Q: The target is an ESX-1 secretion-associated protein from Nocardiopsaceae: MSVWDLKPEQISGVLTTVSGHIGDEERTEGLSLHSKTLEDALDEANTAASSGPIGMALQSFSEHCFGLIGDMVDRGSSAVTGAGDATAHYVNGNLEMAAEAQSNAGTVAEG

The starting binder is a nanobody, numbered sequentially: QVQLAESGGGLVQPGGSLRLSCSASGGLFFLYIMGWYRQAPGKQRELVASIFLYLGGRTNYADSVKGRFTISRDNVEKRVYLEMNNLKPEDTAVYYCNARLGSREYWGQGTQVTVSS

A model of the two together, with the target as the first chain:
Amino acid sequence: MSVWDLKPEQISGVLTTVSGHIGDEERTEGLSLHSKTLEDALDEANTAASSGPIGMALQSFSEHCFGLIGDMVDRGSSAVTGAGDATAHYVNGNLEMAAEAQSNAGTVAEG
Amino acid sequence: QVQLAESGGGLVQPGGSLRLSCSASGGLFFLYIMGWYRQAPGKQRELVASIFLYLGGRTNYADSVKGRFTISRDNVEKRVYLEMNNLKPEDTAVYYCNARLGSREYWGQGTQVTVSS
């Protein structure tokens, strides 16, 4: 498979989509938004219960859920960064090889 | 990737006060559990205070600092603070900011607090 079968713009589009599923500090989409919804619901449940034992159980459940969300965000963000870096190196390497090939072709034929 | 930077340490007399600050960058601030640990020479690192940046900002304190230290946060500036009042010589230590995101922990470089006449 040739290097030109990998299309950086398609890769960038996928990375943008995955980043949207993670979300951002504004909490308007993705896991950022869903974590806000969950947090609000847990806060409401704790307030409504007004109970020490139930409050402790809700805290334990919440710590578990937010731990999982944190892991997903950490791993997702790392994957996006890593793929972006790899794509950039791939593109730069291809540009260097193309420039070298063109330089060599320029000494042989001018059409 | 989370990066933490502490500031606010220094030399203070017994009974004095200091405020430590920790800025966090990377990741999503509202998902962290953040805290302060300290380590005195020849001793093990110990938790001083912690705060959940979710679920209403629940806090925990070591018994030795309850009533004297207060942990707080600023969600806009993405900072966590430790207000230390009525400082004692035994509070002398390097204070480290800590952040937990999921199963990973991140540490600052530490800031020295010295309580001495």

A: All structures and binding outcomes here are computed rather than measured.

Q: How does F29K in CDR1 compare with the starting binder?

A: It probably underperforms by a wide margin. Binder Phe29 hydrogen-bonds through its backbone to target Glu25. The mutant cannot be placed reliably, so the cause is unclear. The starting design remains the template for further substitutions.

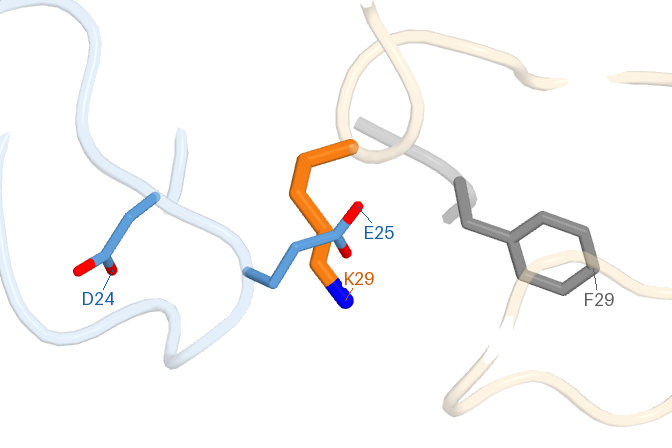
F29K is overlaid on the earlier pose near target Asp24 and Glu25, with the old side chain gray, the new one orange and target residues blue. These views use one predicted model apiece and draw its polar contacts as dashes; the discussion ignores those that don't recur across predictions.

Q: If you tried Y54W in CDR2, what would you anticipate?

A: A decline in predicted binding. Binder Tyr54 rests against target Phe66. Tryptophan keeps that contact, reaches Glu39 and hydrogen-bonds to Ser62, but the backbone bond from binder Leu55 switches from target Glu39 to Asp43. The larger ring may displace the loop.

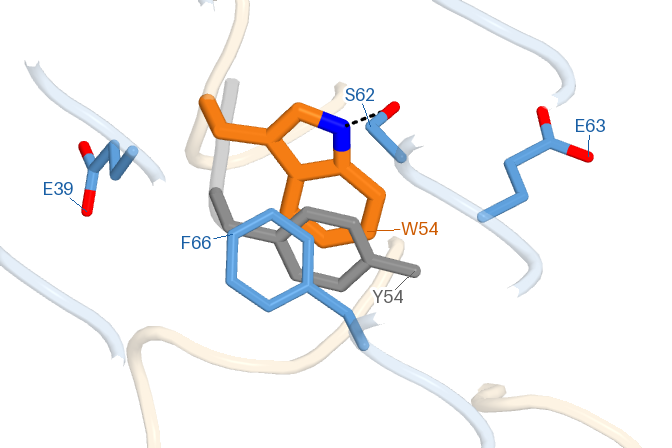
Y54W is shown with target Glu39, Ser62 and Phe66.

Q: I'm deciding whether to order L28F. Does it bind better or worse?

A: Better, by prediction. Binder Leu28 touches target Asp24, Glu25 and Val73. Phenylalanine adds Ile22, Gly23 and Ser32, apparently filling more of the space where the target's loop meets its helices. This mutant becomes the template.

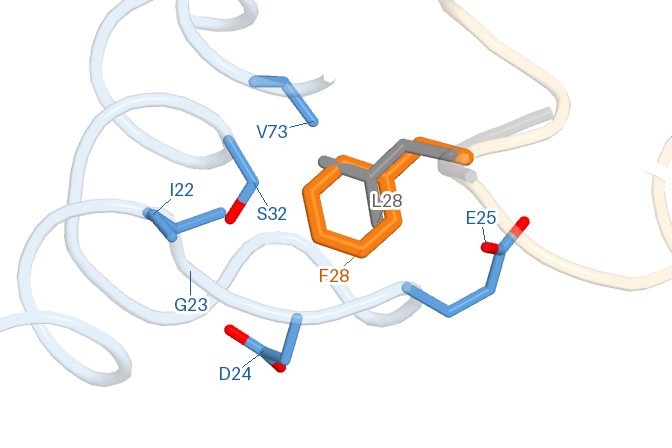
L28F is shown with target Ile22, Gly23, Ser32 and Val73.

Q: Evaluate F28Y+G102R against that template.

A: It probably underperforms. Binder Tyr28 hydrogen-bonds to the backbone of target Gly23 but loses Ile22. In CDR3, Arg102 forms a salt bridge with target Asp71, which glycine only grazed. A hydroxyl may suit the nonpolar spot by Ile22 poorly, though either substitution could be responsible.

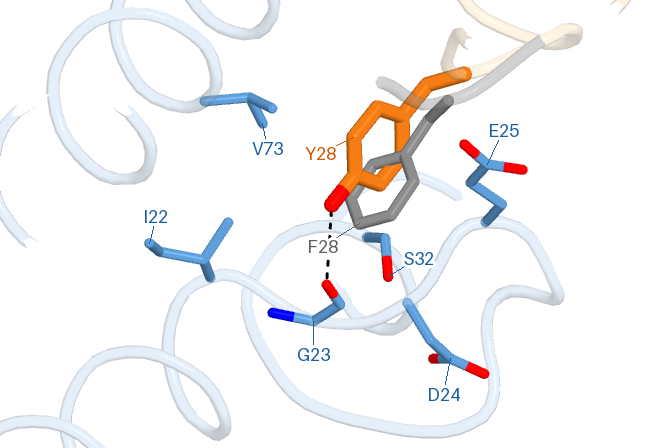
F28Y is shown with target Ile22, Gly23 and Val73.

Q: What would you expect from L53N+L101H?

A: A predicted improvement, and both substitutions are carried forward. In CDR3, His101 stays against target Gly70 and hydrogen-bonds to Asp74, a carboxylate that leucine could only lean on. Binder Asn53 brushes target Arg27 and Glu39, whereas Leu53 had no stable partner. Polar side chains plausibly suit these charged surroundings, but neither earns the credit alone.

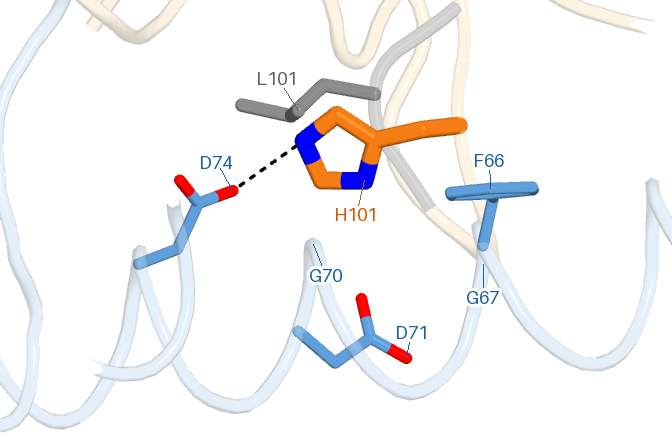
L101H is shown near target Gly70 and Asp74, with the old binder overlaid on the new pose.

Q: Would G27L+R100V bind better or worse?

A: Neither; modelled binding is about the same, so the template stays. Binder Leu27 reaches target Val73, where glycine only skimmed Glu25, and binder Val100 loses arginine's faint contact with target Glu63. New hydrogen bonds from binder Ser103 to target Asp71 bring no net gain.

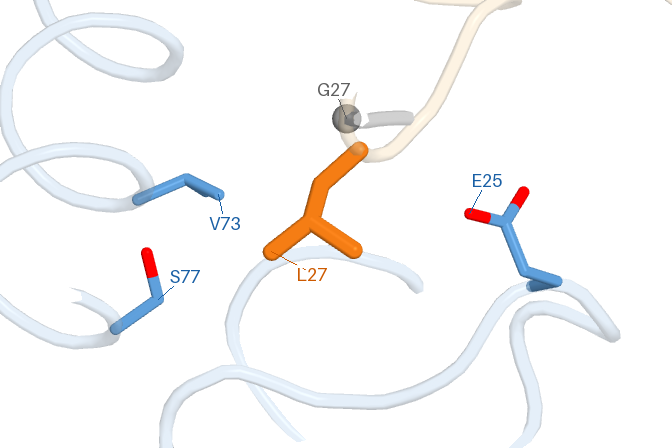
G27L is shown with target Glu25, Val73 and Ser77.

Q: How does R58F+Y106V compare with the template?

A: It probably matches it and is not adopted. Binder Arg58 hydrogen-bonds to target Gln59 and the Gly55 backbone, while phenylalanine simply lies against Gln59, perhaps compensating through packing. Binder Val106 gives up only a marginal contact with target Asp74.

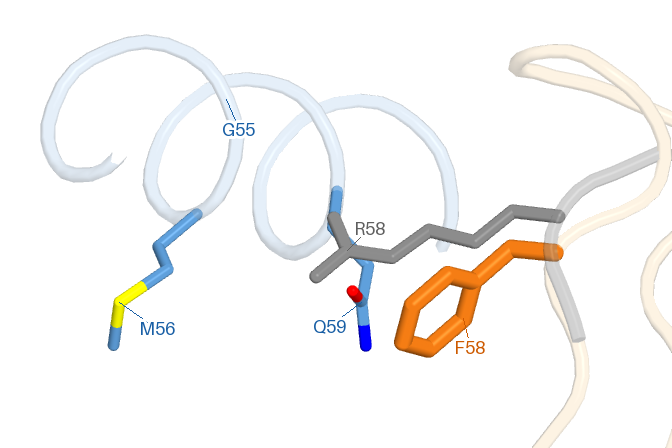
R58F is shown with target Gly55, Met56 and Gln59.

Q: What outcome would you anticipate for Y54N+R58Y?

A: Essentially no predicted change, and the template stands. Binder Asn54 leaves target Phe66 but meets Glu39 and hydrogen-bonds to Ser62. Binder Tyr58 trades arginine's hydrogen bonds for packing against target Gln59. Gains and losses may cancel.

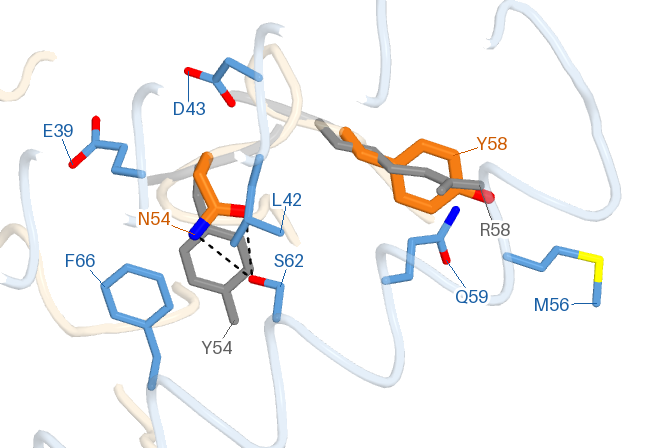
Y54N+R58Y is shown with target Glu39, Gln59, Ser62 and Phe66.

Q: If I order F52E, should I expect better or worse binding?

A: Much worse; computed binding drops steeply. Binder Phe52 in CDR2 lies against target Gln59 and Glu63. Glutamate hydrogen-bonds to Gln59 but brings a negative charge close to Glu63, and repulsion likely outweighs the new bond. Binder Arg58 also loses its bond to target Gly55.

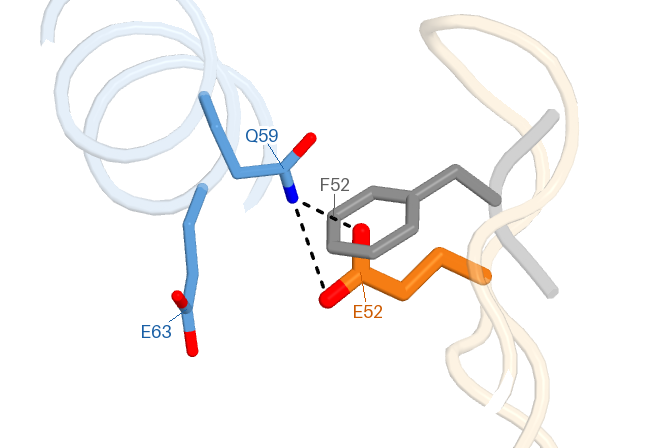
F52E is shown with target Gln59 and Glu63.

Q: Evaluate how L31K+R100K affects the binder.

A: It probably falls far below the template. Binder Leu31 sits on target Ile69 and Val73, while binder Arg100 hardly reaches target Glu63. No dependable pose emerges for the mutant. Burying lysine on that hydrophobic patch could be costly, but the two substitutions are not separated.

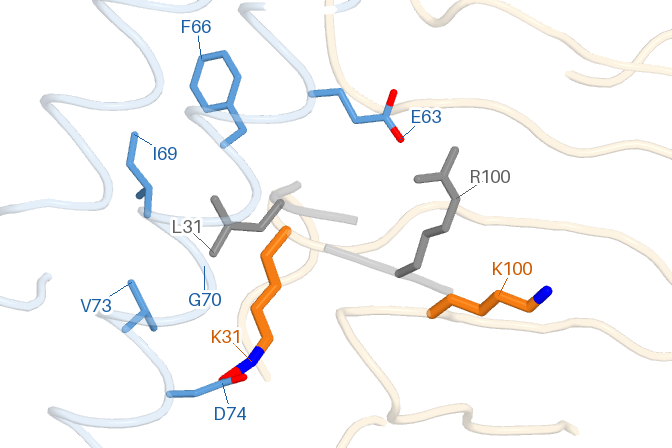
L31K+R100K is shown with target Glu63, Ile69 and Val73.

Q: If you tried F28L+F30M, what would happen?

A: A large predicted decline. Binder Leu28 loses target Ile22, Gly23 and Ser32, reversing the earlier gain. Binder Met30 keeps target Glu25 and Arg27 but also loses Ser32. Both rings seem to cover surface that their replacements miss, though methionine's share of the decline is unknown.

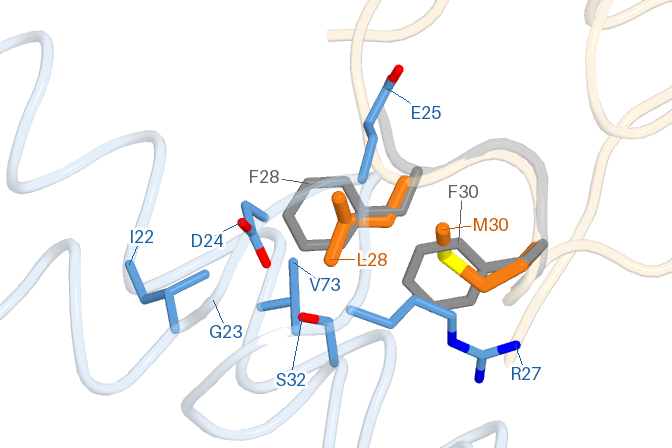
F28L+F30M is shown with target Ile22, Gly23, Arg27 and Ser32.

Q: I'm considering G27R+Y54T. Does it bind better or worse?

A: Better; modelled binding improves, making this the template. Binder Arg27 lies along target Glu25 and hydrogen-bonds to Ser77, beyond glycine's reach. Binder Thr54 keeps target Phe66, adds Glu39 and Leu42, and hydrogen-bonds to Ser62. Its methyl and hydroxyl may suit this partly greasy, partly polar site, although this mutant alone cannot assign credit.

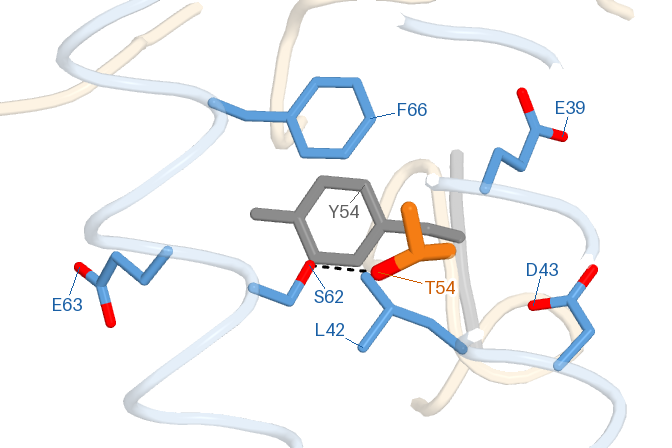
Y54T is shown with target Glu39, Leu42, Ser62 and Phe66.

Q: How does G26R compare with this template?

A: It probably performs alike and is not kept. Binder Gly26 only grazes target Glu25, whereas arginine forms a salt bridge with Asp74. However, binder Gln1 loses its backbone bond to that aspartate, and binder Arg27 lets go of target Glu25 and Ser77, suggesting an even trade.

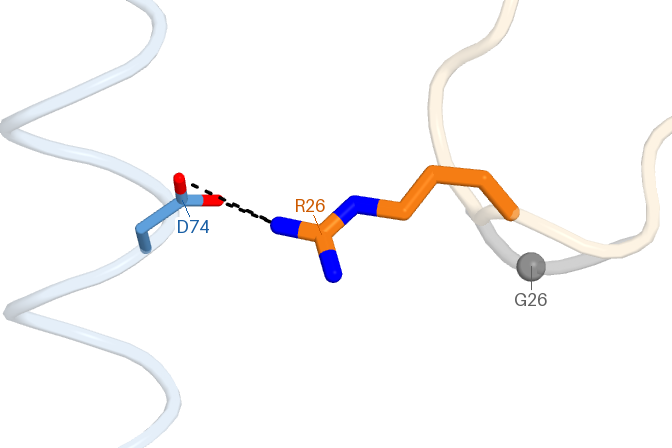
G26R is shown with target Asp74.

Q: What would you anticipate from F28L+F52V?

A: A steep decline in predicted binding. Binder Leu28 retains target Glu25 and Val73 but loses Ile22, Gly23 and Asp24. Binder Val52 still touches target Gln59, as phenylalanine did. This fits the earlier preference for Phe28 in the binder, though the smaller valine may contribute.

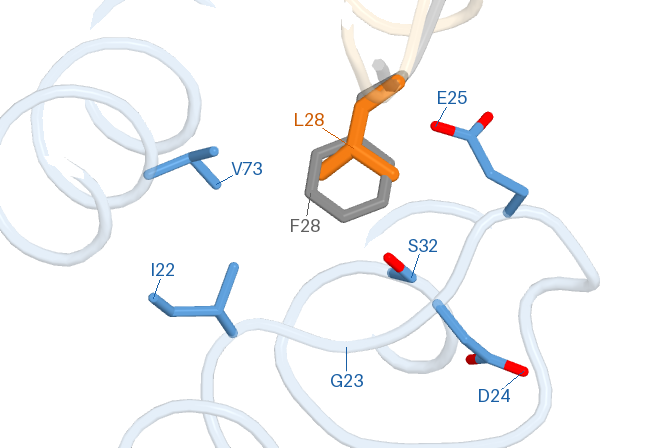
F28L is shown with target Ile22, Gly23, Asp24 and Val73.

Q: Would N53L+G56D bind better or worse than the template?

A: Far worse, by prediction. Binder Gly56 makes a backbone hydrogen bond to target Asp43, and aspartate replaces it with two neighboring negative charges. Binder Leu53 gains firmer contact with target Phe66. Repulsion is a plausible cause, but removing the binder's Asn53 could also matter.

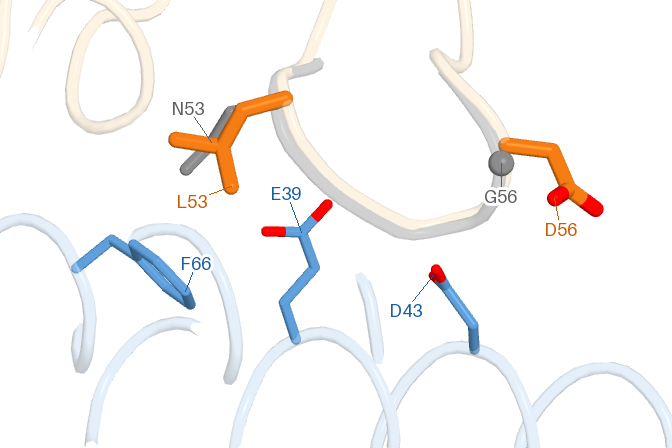
N53L+G56D is shown with target Glu39, Asp43 and Phe66.

Q: Evaluate G26N+F30Y against the template.

A: It probably underperforms. Binder Asn26, like glycine, scarcely meets target Glu25. Binder Tyr30 keeps target Arg27 and hydrogen-bonds to the Asp24 backbone, but leaves Ser32. Elsewhere, some hydrogen bonds to target Asp74 and Ser77 disappear. Either substitution may shift how CDR1 sits.

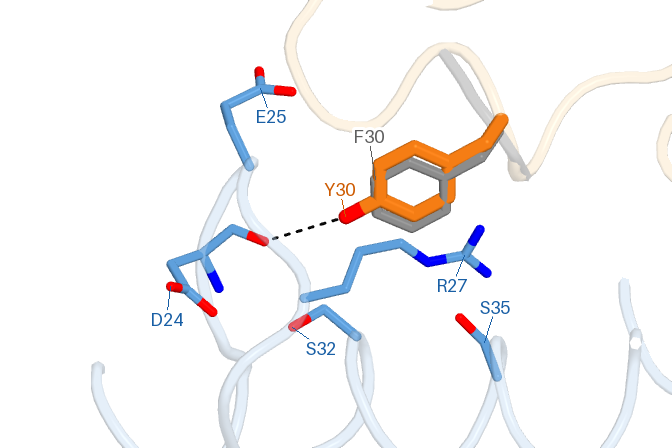
F30Y is shown with target Asp24, Arg27 and Ser32.

Q: If you tried R27S in the binder, what would you expect?

A: Essentially no change in computed binding, so the template stays. Serine loses the hydrogen bond to target Ser77 and only brushes Glu25. Binder Arg27 therefore looks dispensable, which suggests that Y54T supplies much of their joint gain.

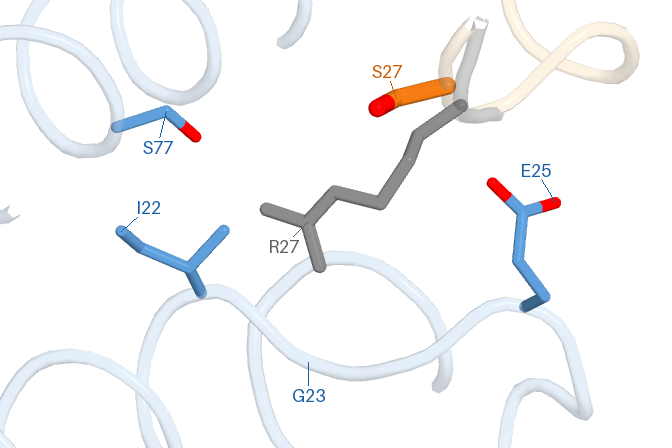
R27S is shown with target Glu25 and Ser77.

Q: Which design comes out best overall?

A: The one carrying G27R+L28F+L53N+Y54T+L101H. It has a confidently modelled interface and is predicted to bind far better than the start: QVQLAESGGGLVQPGGSLRLSCSASGRFFFLYIMGWYRQAPGKQRELVASIFNTLGGRTNYADSVKGRFTISRDNVEKRVYLEMNNLKPEDTAVYYCNARHGSREYWGQGTQVTVSS

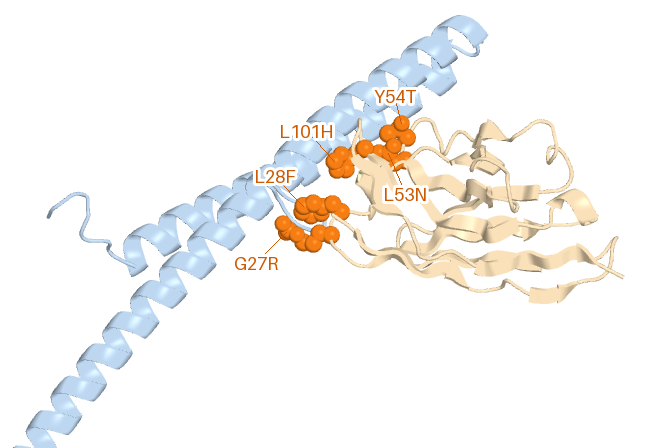
The whole final complex is shown with the target pale blue, the binder pale orange and side chains that differ from the start as orange spheres.

Q: What does this target want from a binder?

A: The predictions favor hydrophobic packing from CDR1, with polar partners for the surrounding acidic surface. The clearest preference is binder Phe28, spanning target Ile22, the adjoining loop and Val73. Beside it, binder Phe30 covers target Arg27 and Ser32, and binder Leu31 meets target Phe66, Ile69 and Val73.

In CDR2, they favor Phe52 against target Gln59, a compact hydrogen-bonding Thr54 by target Ser62, and Leu55 and Gly56 offering their backbones to target Asp43. In CDR3, His101, Arg104 and Tyr106 engage target Asp74, although the histidine's benefit is seen only together with binder Asn53. Binder positions 27 and 58 appear tolerant, and an extra salt bridge or hydrogen bond does not guarantee a gain.

In the binder, the predictions argue against leucine at 28, lysine at 29, glutamate at 52 and tryptophan at 54. Paired substitutions also caution, less directly, against tyrosine at 28 or 30, lysine at 31 and aspartate at 56.